Design review of a minibinder against a Polynucleobacter LuxR-family regulator

The surface covered by the binder was a patch of helices and adjoining loops on a two-component transcriptional regulator of the LuxR family from Polynucleobacter. All structures and outcomes described here were computed, and none was tested experimentally.

Target sequence: MTIRVLLVDDFQILIWGIQKLIESDQNIELVGVANTHEQALLAVASQKPDLVLINAAMLENESIELIPEILKYAPTNILVISGTLEDELHDLVVIKGARGILNKNDTAQTLLKAIDRIHAGEIWVNRNATSRILLEIAKASTPKPKTEEQVKLESLTKKEHKIIQSIVVSSDKSYKVIASELNISEHTLRNHLAAIYGKVGVKSRMELYVFCLDHLKNT

Starting minibinder, 63 residues: SSIAEYFRSRYQKEHLLEVLDRVLEWVEEELEEGDVDPEEREELIEQRIIARELMKRLRAELQ

Folding the sequences together gives this model.
Amino acid sequence: MTIRVLLVDDFQILIWGIQKLIESDQNIELVGVANTHEQALLAVASQKPDLVLINAAMLENESIELIPEILKYAPTNILVISGTLEDELHDLVVIKGARGILNKNDTAQTLLKAIDRIHAGEIWVNRNATSRILLEIAKASTPKPKTEEQVKLESLTKKEHKIIQSIVVSSDKSYKVIASELNISEHTLRNHLAAIYGKVGVKSRMELYVFCLDHLKNT
Amino acid sequence: SSIAEYFRSRYQKEHLLEVLDRVLEWVEEELEEGDVDPEEREELIEQRIIARELMKRLRAELQ
């Protein structure tokens, strides 16, 4: 069976290149091209594609909601093509429901392979985004507040509160970067975190992050 | 609208469970096959624990 693909892009040179590539593969059929969000939604409804291939440029300016809008109305898979490695946007498209992200610099064969693998049920994302994906999923989770945890937060020093705020605000940064921003060594930061973990009753950075999402107060 | 919100919320949680499952697979592959130093190994073990905890939370919300 052929994989039916809809392309969402408004850049004509890229449309021509992708169209030619997809049409060279007997297992993939390009069922349409949409140049606007409205065209994309109409084409999804009428063509019922197996996969929607979206240029990331179509998702800029807070337009990322196109992803869940497509998924609300059709059982399809979304693959995003990006020309840049803007980690925040890439992670957000996955969280919003995309099955994969492909860099425009990847080979033509990589695009065809990604389409085939996603159609088979796989997730096609960069594995080096693991920590960022975990943090974004924790942000999307519904926290459950606990008053006992508020008492634990009140037991923390001003320094410990500042460290916690830096970790929550800087969820995508390494301890090395956070320590630099706080003007302390990474070793010193880890010692403070050990004290915080003891007071809060958690064992890791991610457990602390989850605790803070449930109970964090602005200070 | 409330029906649409119900299905969107449920689809998102199921999608996130599949993403977490893929993340867990990568972490376990690196722990088994990777040449990781002790600090990297500790980070991978923490990521595994967190992924499992988030999956547990999301599954409970789908009941």

Each design was compared with the parent sequence, meaning the best design up to that point. Residues belong to the binder unless identified as the target's. The starting sequence could not be placed reliably on the target.

The first design combined E18A and W26F in helix 1, and predicted binding was improved. A defined pose emerged, with A18 against target I123 and F26 against target V125 and R127. Removing a charge beside an isoleucine and trimming a bulky ring could each have helped the helix settle. Both mutations were kept.

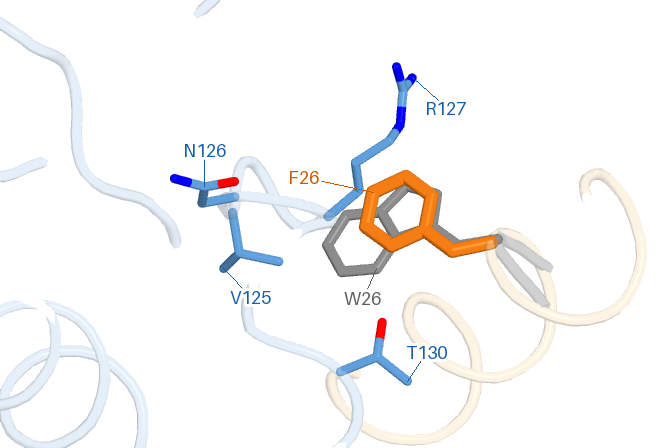
W26F beside target V125, R127 and T130, with the old side chain gray, the new one orange and target residues blue. Each close-up shows one of several predicted models, with close polar atoms joined by dashes; only those that persist from model to model count as bonds in the text.

S2E in the N-terminal loop, with R8M and H15N in helix 1, weakened predicted binding. The pose became uncertain, and the parent sequence stayed. S2 had only grazed target H215 and R8 had no steady partner, whereas H15 had hydrogen-bonded to the backbone of target V94 and rested against target G97 and R99. Asparagine may have been too small to do both, though it was not tested alone.

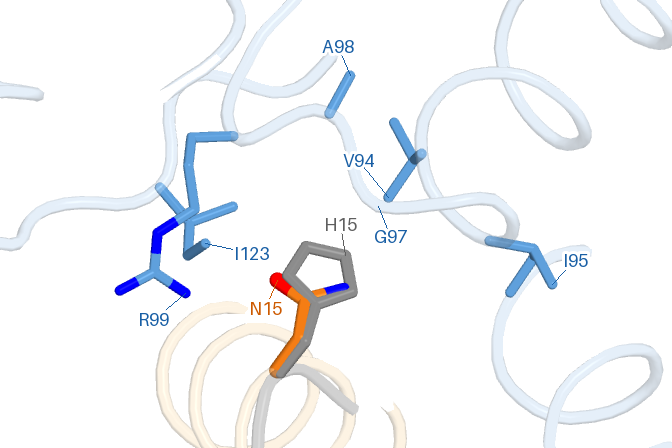
H15N near target V94, G97 and R99.

With F7E and L20H in helix 1, predicted binding was greatly reduced. No reliable pose remained, and the design was dropped. F7 had made no lasting contact, but L20 had lain against target I137, a hydrophobic neighbor that a polar histidine would probably suit poorly.

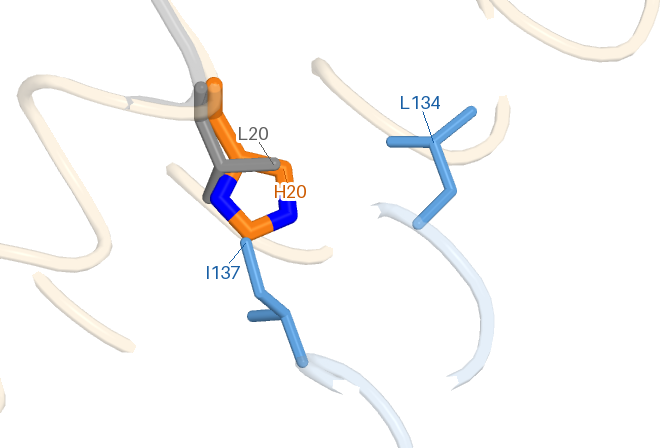
L20H beside target L134 and I137.

R8K, A18N and F26L in helix 1, together with L54F in helix 2, gave much weaker predicted binding. The binder lost its defined position, and the parent sequence was retained. Three contact residues had changed at once: A18 by target I123, F26 by target V125 and R127, and L54 by target L134 and A138. Added polarity, a lost ring or added bulk, respectively, could have been responsible.

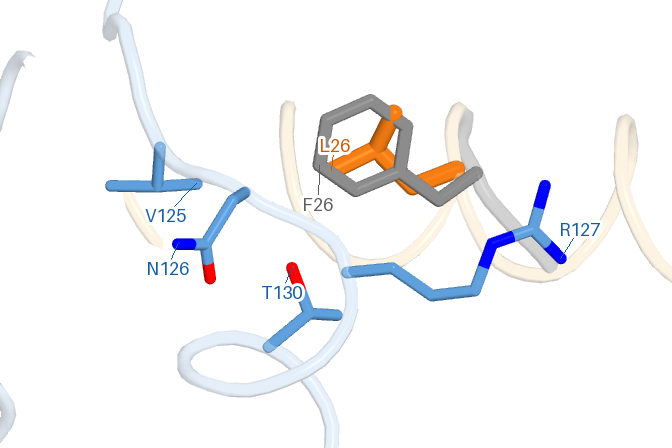
F26L next to target V125, R127 and T130.

L16F in helix 1 and L58F in helix 2 were expected to enhance affinity. Where L16 had met only target I137, F16 also reached target I95 and A140, and F58 firmed up a glancing contact with target I137 and S141. The larger rings apparently covered this mostly nonpolar area better. Elsewhere, S2 gained target L216 and I3 gained target V168 and C212, while Q12 lost a hydrogen bond to the backbone of target I95. Both mutations were carried forward.

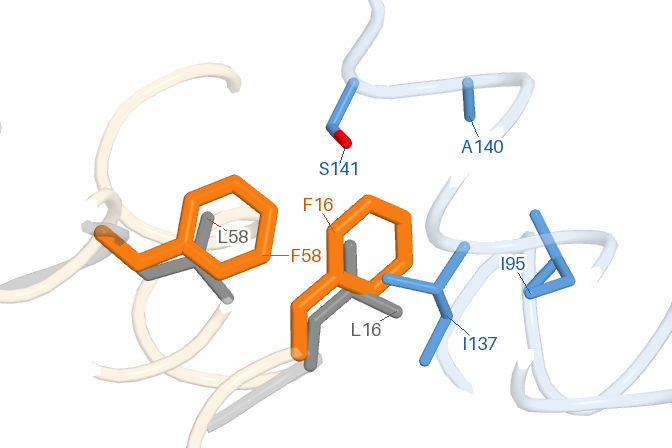
L16F and L58F with target I95, I137, A140 and S141.

Pairing H15F in helix 1 with F58Y in helix 2 sharply reduced predicted binding. The complex could no longer be modelled reliably, and neither was kept. Phenylalanine could not supply the hydrogen bonds from H15 to target R99 and the backbone of target V94, while tyrosine added a hydroxyl to the ring that had covered target I137. Either could explain the result.

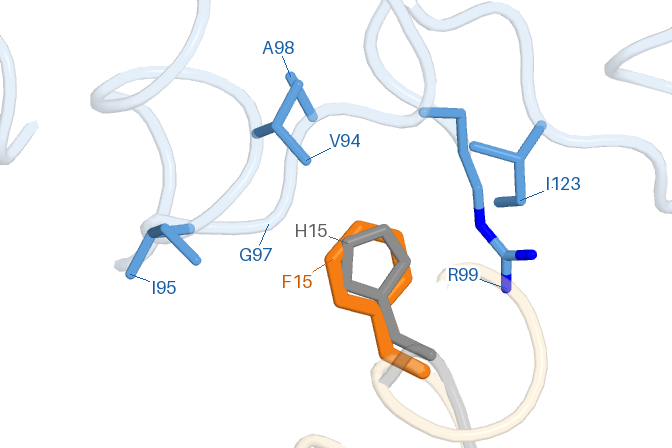
H15F near target V94, G97 and R99.

Predicted binding was weaker with E29V in helix 1 and L54N in helix 2. Valine gave up the salt bridge to target R127 and scarcely reached that residue. N54 still touched target A138, but an amide was presumably a poorer match than leucine for its methyl group. The N-terminal contacts with target L216 and V168 also disappeared, and the parent sequence stood.

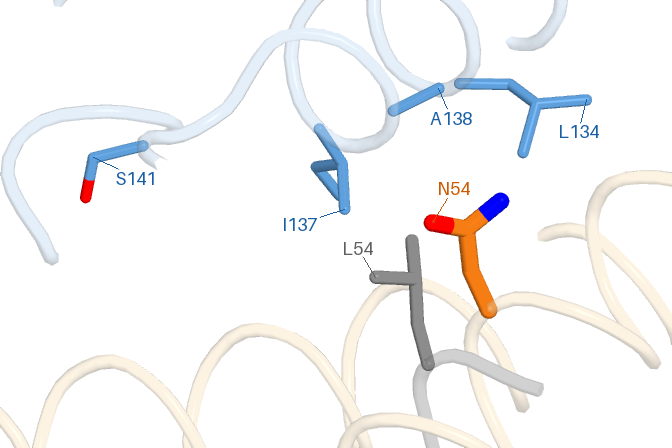
L54N among target L134, I137, A138 and S141.

A4S in the N-terminal loop, V23L in helix 1 and R57Q in helix 2 strengthened predicted binding. V23 had touched only target T130, but the longer leucine also reached target I133 and L134. Q57 replaced a marginal contact with a hydrogen bond to the backbone of target S141, and S4 brushed target K72. These gains seemingly outweighed the contacts that S2, I3 and Y6 lost with target L216, V168 and L153. All three mutations were retained.

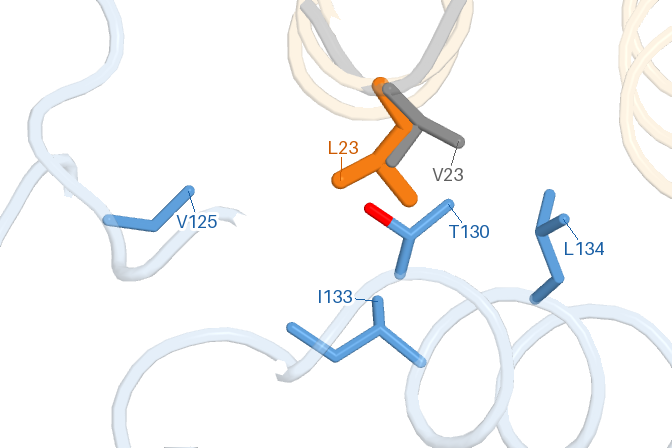
V23L beside target T130, I133 and L134.

Y11F in helix 1 and L54F in helix 2 were expected to reduce affinity substantially. Residue 11 stayed against target L71, while F54 spread from target A138 onto target L134, I137 and S141. The binder shifted, gaining contacts through Y6, V19 and L20 but separating V19 from target V94 and R22 from target I123. The larger ring may have displaced helix 1, so extra local packing need not mean a better fit overall. The design was set aside.

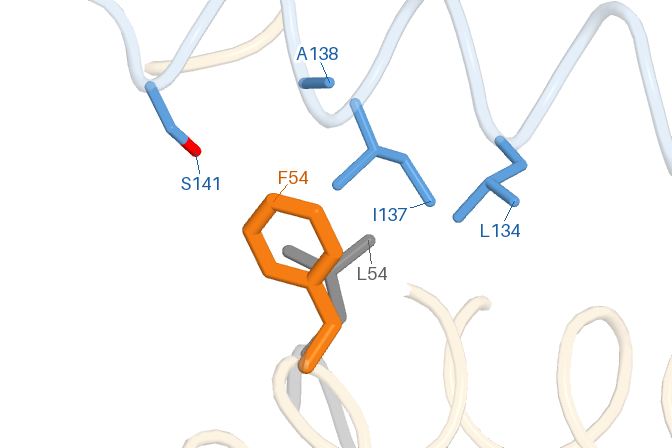
L54F among target L134, I137, A138 and S141.

After A18P and E30K in helix 1, predicted binding was far weaker. The design had no dependable pose and was discarded. Proline probably distorted the helix where A18 had met target I123, and lysine put a positive charge where E30 had formed a salt bridge with target R127.

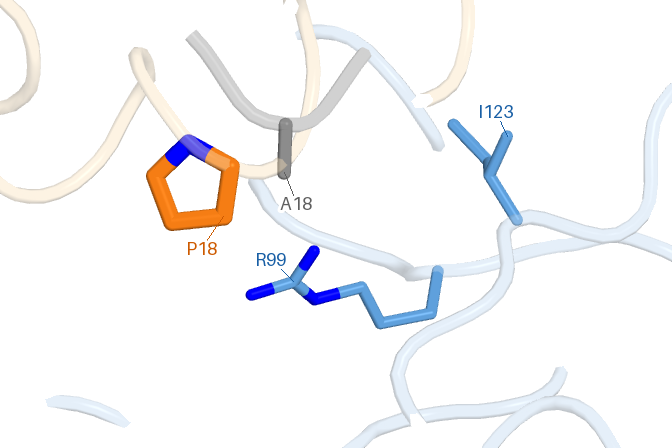
A18P next to target R99 and I123.

Combining L20H with R22K, both in helix 1, greatly reduced predicted binding. Placement became unreliable, and the parent sequence remained. R22 had lain along target I123 and hydrogen-bonded to its backbone, which the shorter lysine might not manage. Both designs containing L20H had now lost the pose, suggesting a need for a nonpolar partner for target I137, although neither isolated the mutation.

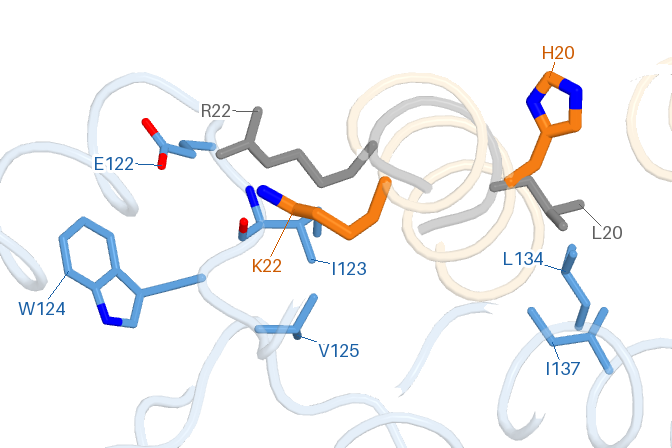
R22K and L20H with target I123, V125, L134 and I137.

S2P in the N-terminal loop, Y11R and E30D in helix 1, and Q47N in helix 2 improved predicted binding. R11 kept the contact with target L71 and added hydrogen bonds to the backbone of target L71 and A74. N47 stayed against target L134, and both it and E43 gained hydrogen bonds to target S131. D30 preserved the salt bridge to target R127, while residue 2 still had no steady partner. The new hydrogen bonds plausibly explained the gain, and all four mutations were adopted.

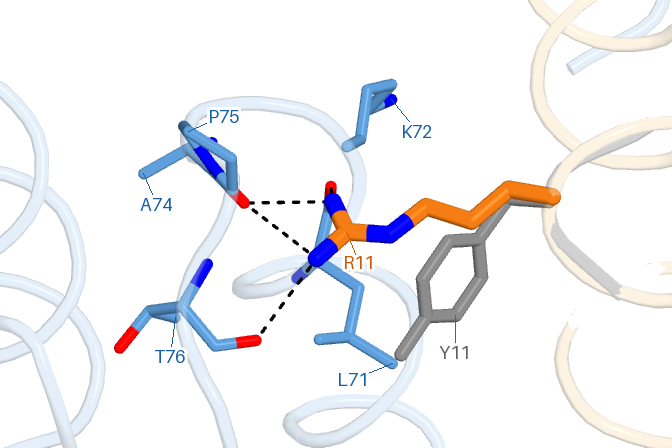
Y11R near target L71, A74 and P75.

D30Y in helix 1 and A51T in helix 2 left predicted binding much weaker. No clear pose was found, and neither was retained. Tyrosine removed the charge that had paired with target R127. A51 had only skimmed target L134, but a branched threonine might have crowded that spot or destabilized the helix.

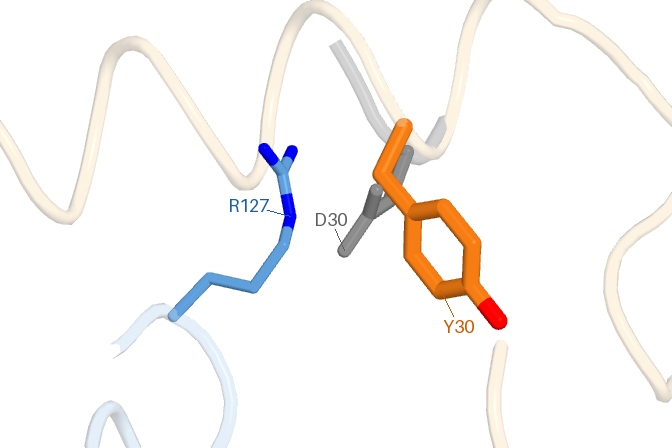
D30Y beside target R127.

With E33A in helix 1 and E53A in helix 2, predicted binding was essentially unchanged. Neither position engaged the target consistently before or after, which fitted the neutral result. The parent sequence was kept.

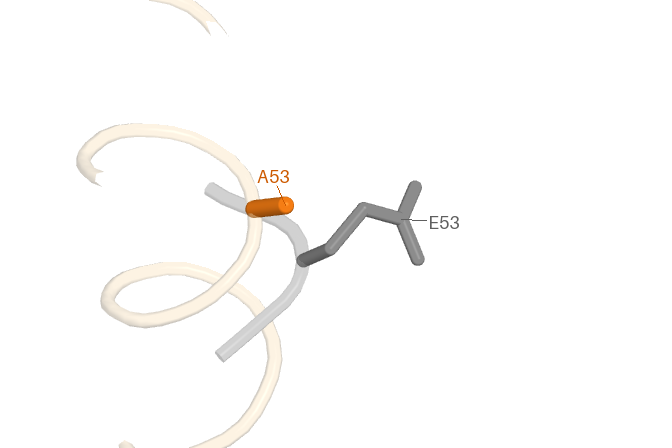
E53A, with no target residue close enough to draw.

F7E in helix 1 with E53A in helix 2 gave stronger predicted binding, and both were kept. Neither position held a steady target contact, so local interactions did not explain the result. Elsewhere, P2 settled against target K72 and Y73, and I3 formed a backbone-to-backbone hydrogen bond with target K72, perhaps as an indirect effect. That F7E was tolerated here further implicated L20H in their earlier pairing.

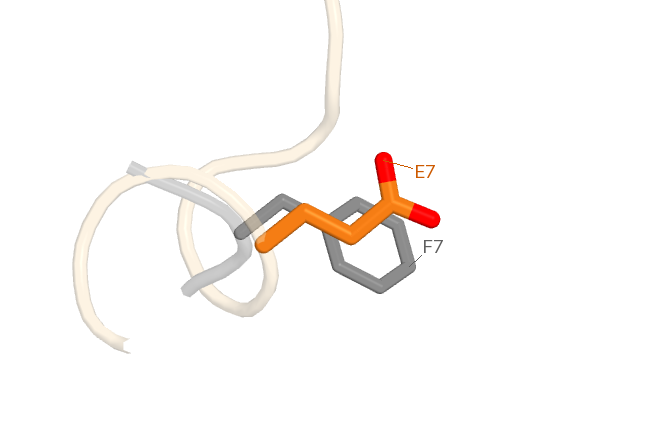
F7E, with no target residue close enough to draw.

This design was the best overall, with a confidently modelled interface and far stronger predicted binding than the start.

Final sequence: SPISEYERSRRQKEHFLAVLDRLLEFVEEDLEEGDVDPEEREELIENRIIARALMKQFRAELQ

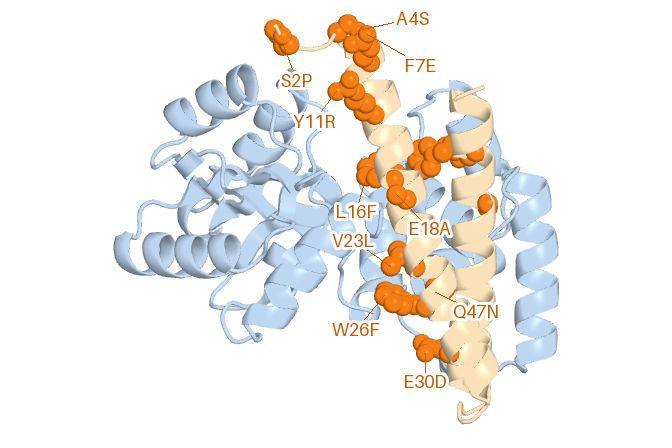
The final complex, with the target pale blue, the binder pale orange and side chains that differ from the start as orange spheres.

The predictions favored a hydrophobic face on the binder: F16, V19, L20 and F58 around target I137, L23 against target I133 and L134, L54 on target A138, a small A18 beside target I123, and F26 along target R127. Around it they favored hydrogen bonds from H15, R22 and Q57 to the target backbone and from N47 to target S131, with acidic residues at 29 and 30 facing target R127. The N-terminal loop and R11 extended the final interface to target K72, Y73 and P75.

Because mutations always came in groups, the cautions were inferences. The predictions argued against replacing H15 or the acids at 29 and 30, against asparagine or proline at 18 and histidine at 20, and against exchanging L54 for a bulkier or more polar side chain.